# Side-chain swaps in a minibinder against a bacterial nuclease-domain protein

The target was a bacterial Phage-Barnase-EndoU-ColicinE5/D-RelE like nuclease 2 domain-containing protein.

Target sequence: MDTVISVDGVPIRLTEERWFHIVENLDDMAGHYDDVLETVADPDLVLPGYRGSLIAVRNYGRKRYLFAIYRQVSCDDGFVITAYFDSKINRKRAIWKKT

Starting binder sequence: NNNLSPDEILDRPLRIFYRALREVRRRRARRAARRGRGRSEEEDDEADMRENEMLIGLLGQLLGDAMEEVLEQL

In silico complex, binder last:
Amino acid sequence: MDTVISVDGVPIRLTEERWFHIVENLDDMAGHYDDVLETVADPDLVLPGYRGSLIAVRNYGRKRYLFAIYRQVSCDDGFVITAYFDSKINRKRAIWKKT
Amino acid sequence: NNNLSPDEILDRPLRIFYRALREVRRRRARRAARRGRGRSEEEDDEADMRENEMLIGLLGQLLGDAMEEVLEQL
């Protein structure tokens, strides 16, 4: 299990069990474990998710944006729900952007 | 103990989401293979954007109730 600090200063966990489920269902995620952690810790932007979830997004080039979906449970705890690549992003919905 | 772990609670909603994502990717591949047959790159980009927004919305709907149950286990 690894933990990174979100843009809000909250520690976000990525468990081995969560990572296994992601890769089992999305085989193109294999080899991108550290990229998911990097995306949560140092995104290009953050979008609002549903019911308090958050979506960290980082551009990895060649029309690949990594979306890392996470939840902040408290100021001291959060966890990654899932992650995936997509080719498009609606920047207008961002609640946080890297300057 | 009949309480499901957070991973067990999230499993079914996330599998539904992953199925939708794979279908979107298949549709995008079909569009890319047909580019130049009366479809422009701009039309494909607009479709890709709509699909991205649909996937984010779907994920939110699927996770809404499941996430509340996960938080009750924490």

Every structure and binding outcome described here was computed, and none was measured in an experiment.

## Round 1: Leu21Met

Leu21, in the binder's first helix, rested against target Leu26 and Tyr84. Swapping it for methionine was predicted to weaken binding, so the starting design remained the incumbent, the best design so far. Met21 kept Tyr84 but lost Leu26, suggesting that branched leucine spanned this hydrophobic patch better than a flexible, unbranched chain.

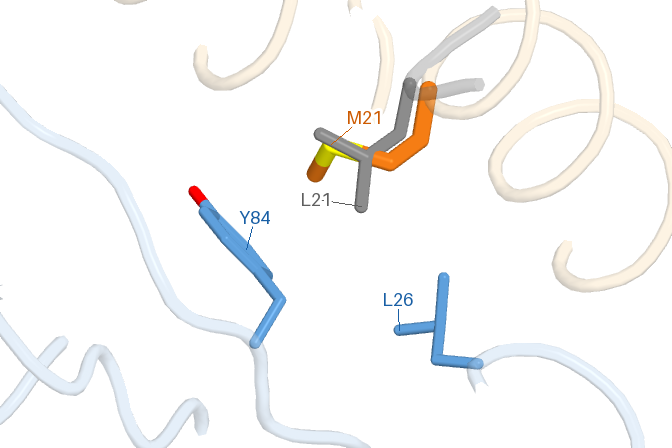
Leu21Met, with the old side chain in gray, the new one in orange, and target Leu26 and Tyr84 in blue. Only one of the repeated predictions is pictured each time, with dashes for its possible hydrogen bonds; a bond that most other predictions lack is treated as absent in the text.

## Round 2: Ile56Val

In the binder's second helix, Ile56, which lay against target Ile55, was shortened to valine. Predicted binding was essentially unchanged, and the swap was dropped. Valine only grazed target Ile55, Phe67 and Tyr84, so the missing methyl group had probably contributed little.

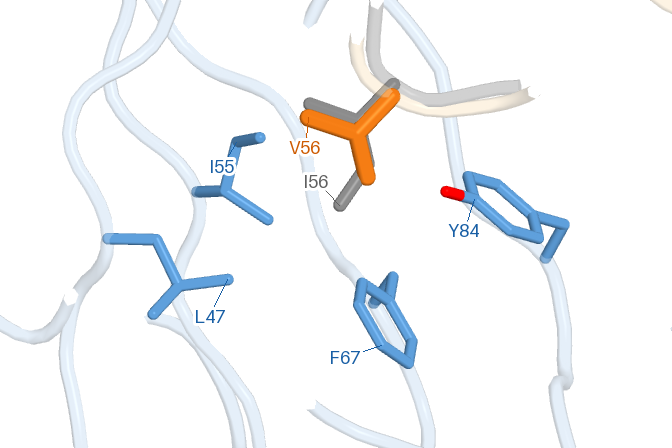
Ile56Val beside target Leu47, Ile55, Phe67 and Tyr84.

## Round 3: Asp45Glu

Glutamate replaced Asp45, a second-helix residue that leaned on target Lys88 and formed a salt bridge with it. With no predicted gain or loss, the incumbent stayed. Glu45 preserved both interactions, presumably because the flexible lysine could meet an acid of either length.

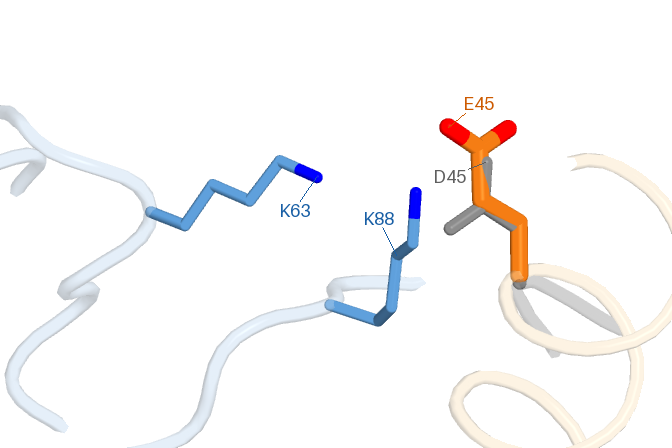
Asp45Glu with target Lys63 and Lys88.

## Round 4: Arg28Val/Glu53Leu

Two charged binder residues became hydrophobic. Arg28 in the first helix had formed a salt bridge with target Asp86, and Glu53 in the second a hydrogen bond with target Asn90. The pair brought a large predicted loss and was discarded. The variant could not be placed reliably on the target. Removing polar partners from this region was a plausible cause, but neither swap could be blamed individually.

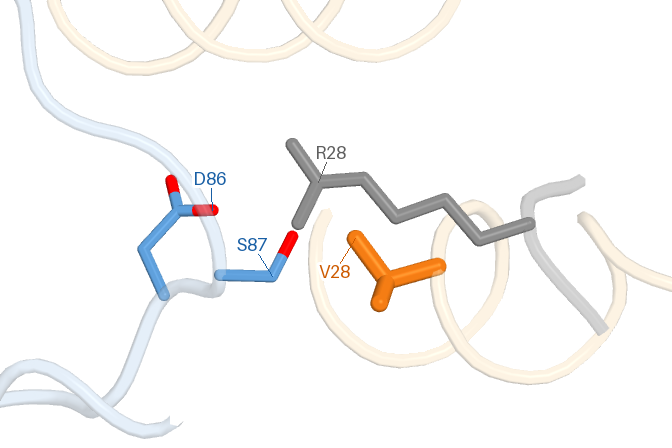
Arg28Val laid onto the incumbent's pose, near target Asp86 and Ser87.

## Round 5: Leu14Met

Leu14 of the first helix, seated against target Ile81 and Thr82, became methionine. The variant was predicted to bind worse and was set aside. Met14 retained only Thr82, and the salt bridge from binder Glu68 to target Arg51 also disappeared. As at position 21, leucine's shape probably fitted the surface more closely.

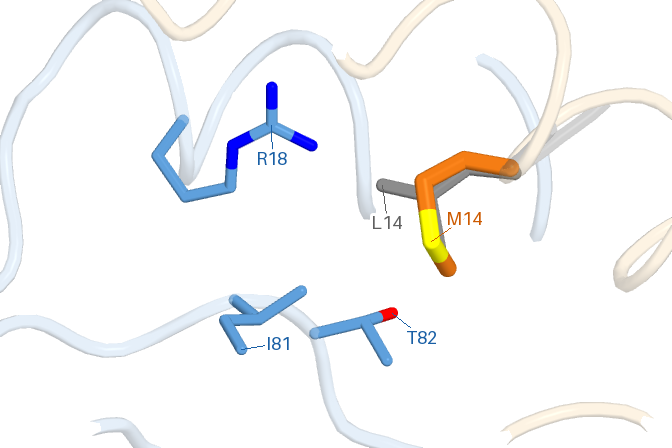
Leu14Met among target Arg18, Ile81 and Thr82.

## Round 6: Gly64Ile

Isoleucine replaced Gly64, whose backbone in the second helix was hydrogen-bonded to target Arg51. Predicted binding stayed about level, leaving the incumbent in place. Ile64 met the ring of target Tyr50 but lacked the hydrogen bond, and the two changes may have offset each other.

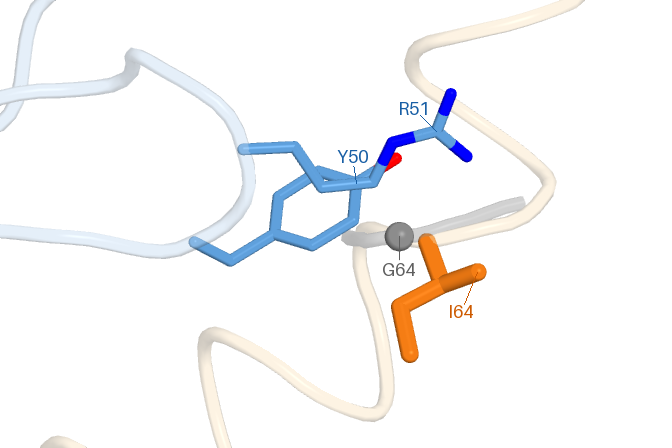
Gly64Ile next to target Tyr50 and Arg51.

## Round 7: Arg22Phe

Arg22 in the first helix donated a hydrogen bond to the backbone of target Asn25. A swap to phenylalanine made little predicted difference and was not kept. The ring settled against target Leu26 instead, while binder Glu68 lost its salt bridge to target Arg51. New hydrophobic contact perhaps compensated for the missing polar interactions.

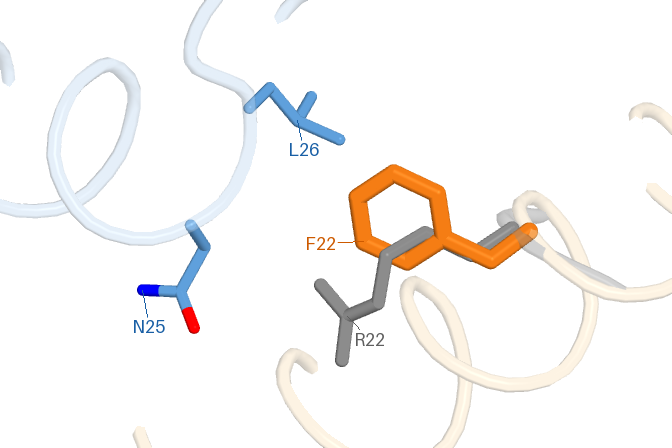
Arg22Phe with target Asn25 and Leu26.

## Round 8: Met49Gln

Met49 of the second helix, which lay against target loop residues Ile89 and Asn90, became glutamine. This design was predicted to bind better and became the incumbent. Gln49 only brushed target Lys88, Ile89 and Asn90, so the contacts did not explain the gain. An amide may simply have suited this largely polar loop better than methionine did.

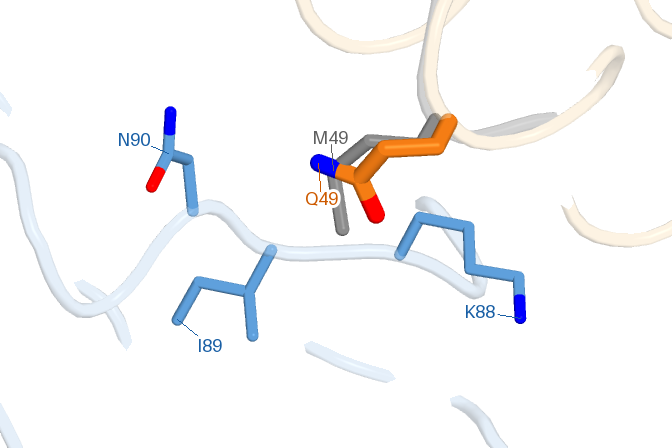
Met49Gln alongside target Lys88, Ile89 and Asn90.

## Round 9: Asn52Ser

One helical turn along, serine replaced binder Asn52, which touched target Asp86 and Lys88, hydrogen-bonding to the former and to the backbone of the latter. The swap was predicted to strengthen binding and joined Gln49 in the incumbent. Ser52 kept the bond to Asp86 and still touched Lys88, although the backbone bond was gone. Its small hydroxyl side chain possibly satisfied the carboxylate with less crowding.

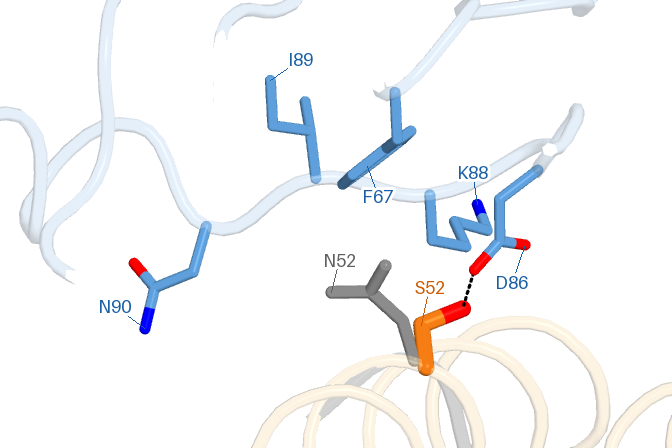
Asn52Ser amid target Phe67, Asp86, Lys88, Ile89 and Asn90.

## Round 10: Glu53Asp

Binder Glu53, which touched and hydrogen-bonded to target Asn90, was shortened to aspartate. The variant was predicted to bind about as well as the incumbent and was not adopted. Asp53 scarcely reached Asn90, implying that this hydrogen bond was worth little by itself.

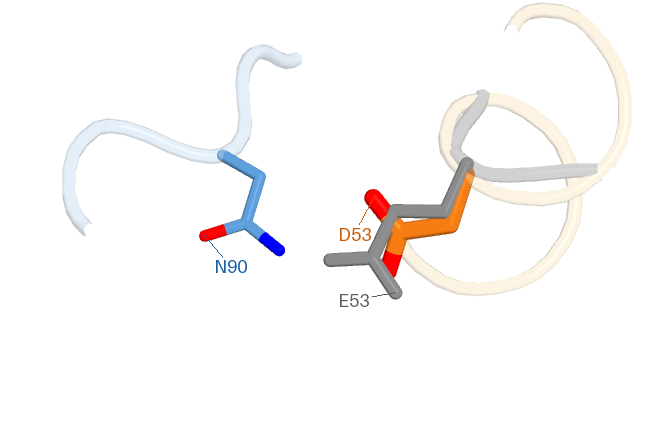
Glu53Asp facing target Asn90.

## Round 11: Asp7Glu

Early in the first helix, Asp7 formed a salt bridge with target Arg18 while touching the like-charged target Glu17. Lengthening it to glutamate left predicted binding much the same, and aspartate was retained. Glu7 added close contact with Arg18 but kept both the bridge and its acidic neighbor, so the balance of attraction and repulsion probably changed little.

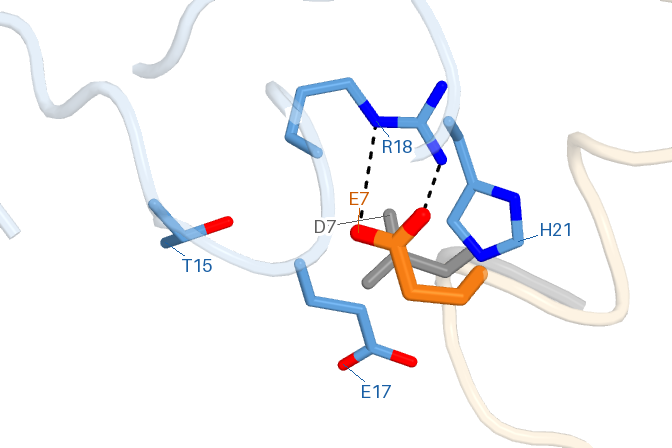
Asp7Glu with target Thr15, Glu17, Arg18 and His21.

## Round 12: Met67Val

Valine replaced Met67, which reached from the second helix to target Arg71, Phe79 and Ile81. The predicted effect was neutral, and the incumbent stood. Val67 held only Arg71, and binder Ile56 drew away from target Ile55. Meanwhile, binder Asp11 gained a salt bridge to target Arg18 and contact with target His21, and binder Asp65 paired with target Arg51. These additions may have balanced the lost packing.

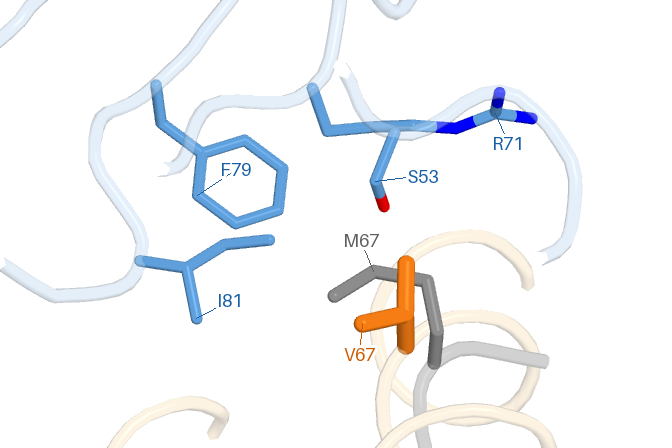
Met67Val near target Ser53, Arg71, Phe79 and Ile81.

## Round 13: Pro13Arg/Gly64Arg

Arginine went into both binder helices, replacing Pro13, which had no lasting contact with the target, and Gly64, which by then only skimmed target Tyr50. The result was a predicted gain, and both swaps entered the incumbent.

Arg64 lay against Tyr50, whereas Arg13 found no consistent partner. Binder Leu10 gained contact with target Ile81, and binder Asp11 formed a salt bridge with target Arg18 while trading its hydrogen bond to target His21 for packing. Binder Leu14 and Ile56 eased away from target His21 and Ile55, respectively.

Proline and glycine both tend to destabilize helices, so replacing them may have steadied the binder. Neither swap could be credited alone, and reaching Tyr50 had not been enough for Gly64Ile.

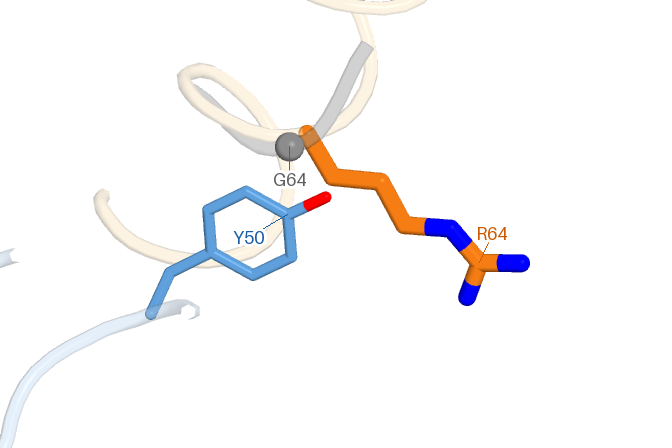
Gly64Arg beside target Tyr50.

## Round 14: Asp7Glu

Glutamate was tried again in the new incumbent, where Asp7 still paired with target Arg18 close to target Glu17. Predicted binding hardly moved, and the swap was dropped. This time Glu7 made no persistent target contact, and binder Leu14 replaced binder Arg15 against target His21. The salt bridge appeared dispensable, perhaps because binder Asp11 now also engaged Arg18.

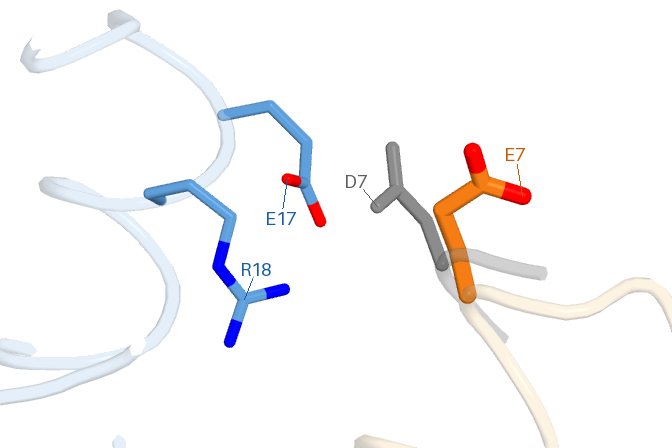
Asp7Glu with target Glu17 and Arg18.

## Round 15: Asp7Glu/Glu53Asp

Two binder acids changed length together: Asp7, the partner of target Arg18, and Glu53, hydrogen-bonded to target Asn90. No clear change in binding was predicted, so neither swap was carried forward. Glu7 merely grazed target Glu17, Asp53 hardly met Asn90, and binder Leu63 gained contact with target Tyr50. Consistent with the single swaps, neither original polar link seemed essential.

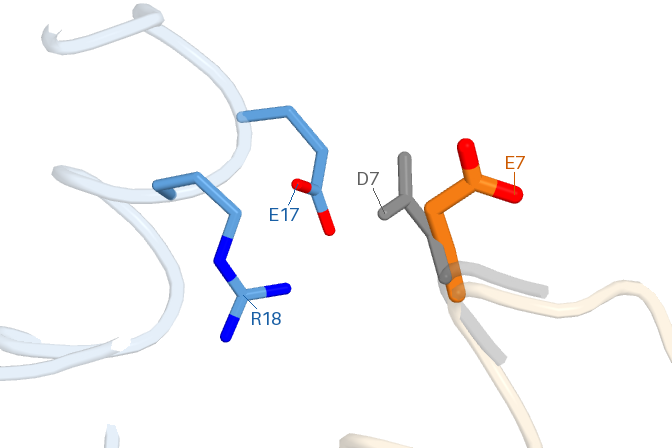
Asp7Glu from the paired swap, near target Glu17 and Arg18.

## Round 16: Ile56Val

Binder Ile56, now only loosely touching target Leu47, Ile55, Phe67 and Tyr84, was again trimmed to valine. The variant was predicted to bind much like the incumbent, which was kept. Val56 stayed in faint contact with all but Leu47, and binder Arg15 left target His21. Neither side chain appeared to fit snugly enough for a methyl group to matter.

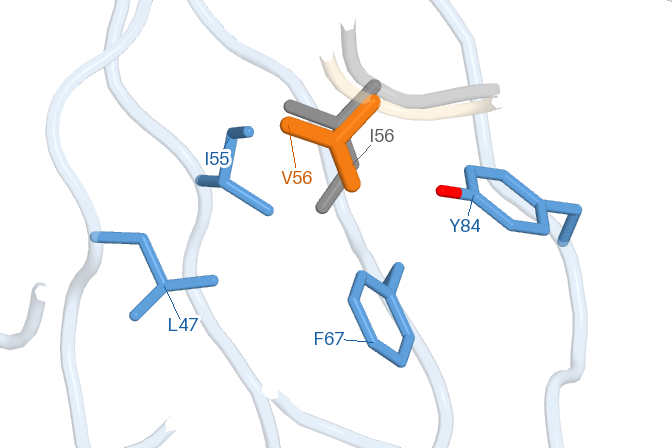
Ile56Val among target Leu47, Ile55, Phe67 and Tyr84.

## Round 17: Asp7Lys

Lysine reversed the charge of binder Asp7, which sat near target Glu17 and formed a salt bridge with target Arg18. The design was predicted to bind far worse and was rejected. No reliable bound arrangement emerged, leaving its contacts unknown. Since glutamate had given up the bridge without a predicted penalty, the likelier cause was the positive charge itself, perhaps repelled by Arg18 despite the nearby Glu17.

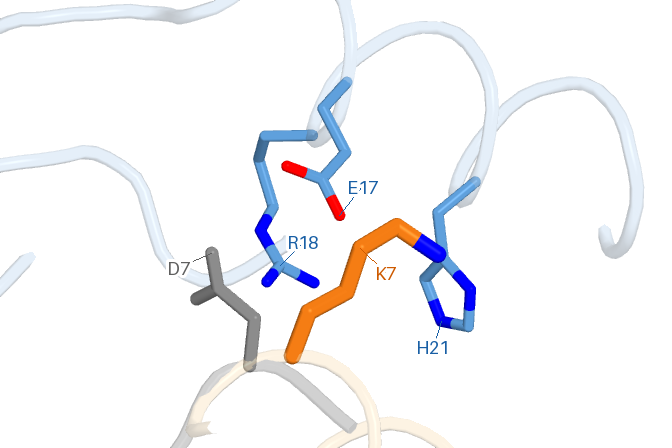
Asp7Lys laid onto the incumbent's pose, with target Glu17, Arg18 and His21.

## The resulting design

The best design overall was the incumbent from round 13, carrying Pro13Arg/Met49Gln/Asn52Ser/Gly64Arg. It was predicted to bind far better than the starting binder, and its interface was modeled with confidence.

Final binder sequence: NNNLSPDEILDRRLRIFYRALREVRRRRARRAARRGRGRSEEEDDEADQRESEMLIGLLGQLLRDAMEEVLEQL

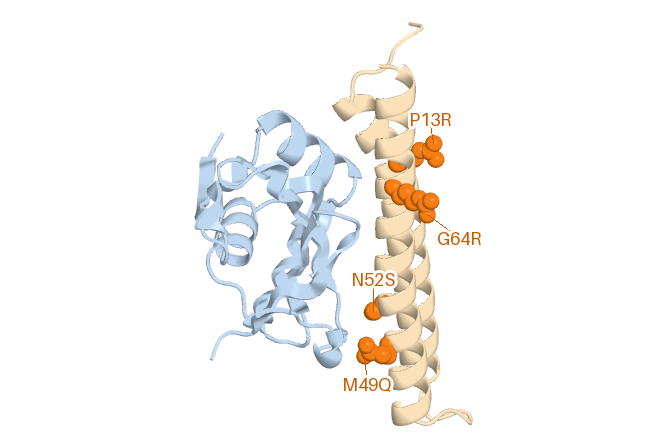
The whole final complex, with the target in pale blue, the binder in pale orange, and side chains that differ from the start as orange spheres.

## What the predictions favored

The predictions favored a hydrophobic face on the binder's first helix, with Leu14 against target Ile81 and Thr82, and Leu21 against target Leu26 and Tyr84. Binder Phe17 and Tyr18 lay along the same patch, and binder Leu10, Leu59 and Leu63 extended the nonpolar contact, although none of these was varied.

Around target Asp86 and Lys88, they favored polar, complementary binder residues: glutamine at 49, a small hydroxyl at 52, and an acid of either length at 45. Binder Arg28 paired with Asp86, but its contribution was never isolated. Near target Arg18, the preferred design presented acids at 7 and 11. Arginines at 13 and 64 were favored together over proline and glycine, while binder positions 22, 53, 56 and 67 tolerated the single swaps tried.

The changes to avoid, by these predictions, were methionine at 14 or 21 and, above all, lysine at 7 or the joint replacement of Arg28 and Glu53 with hydrophobic side chains.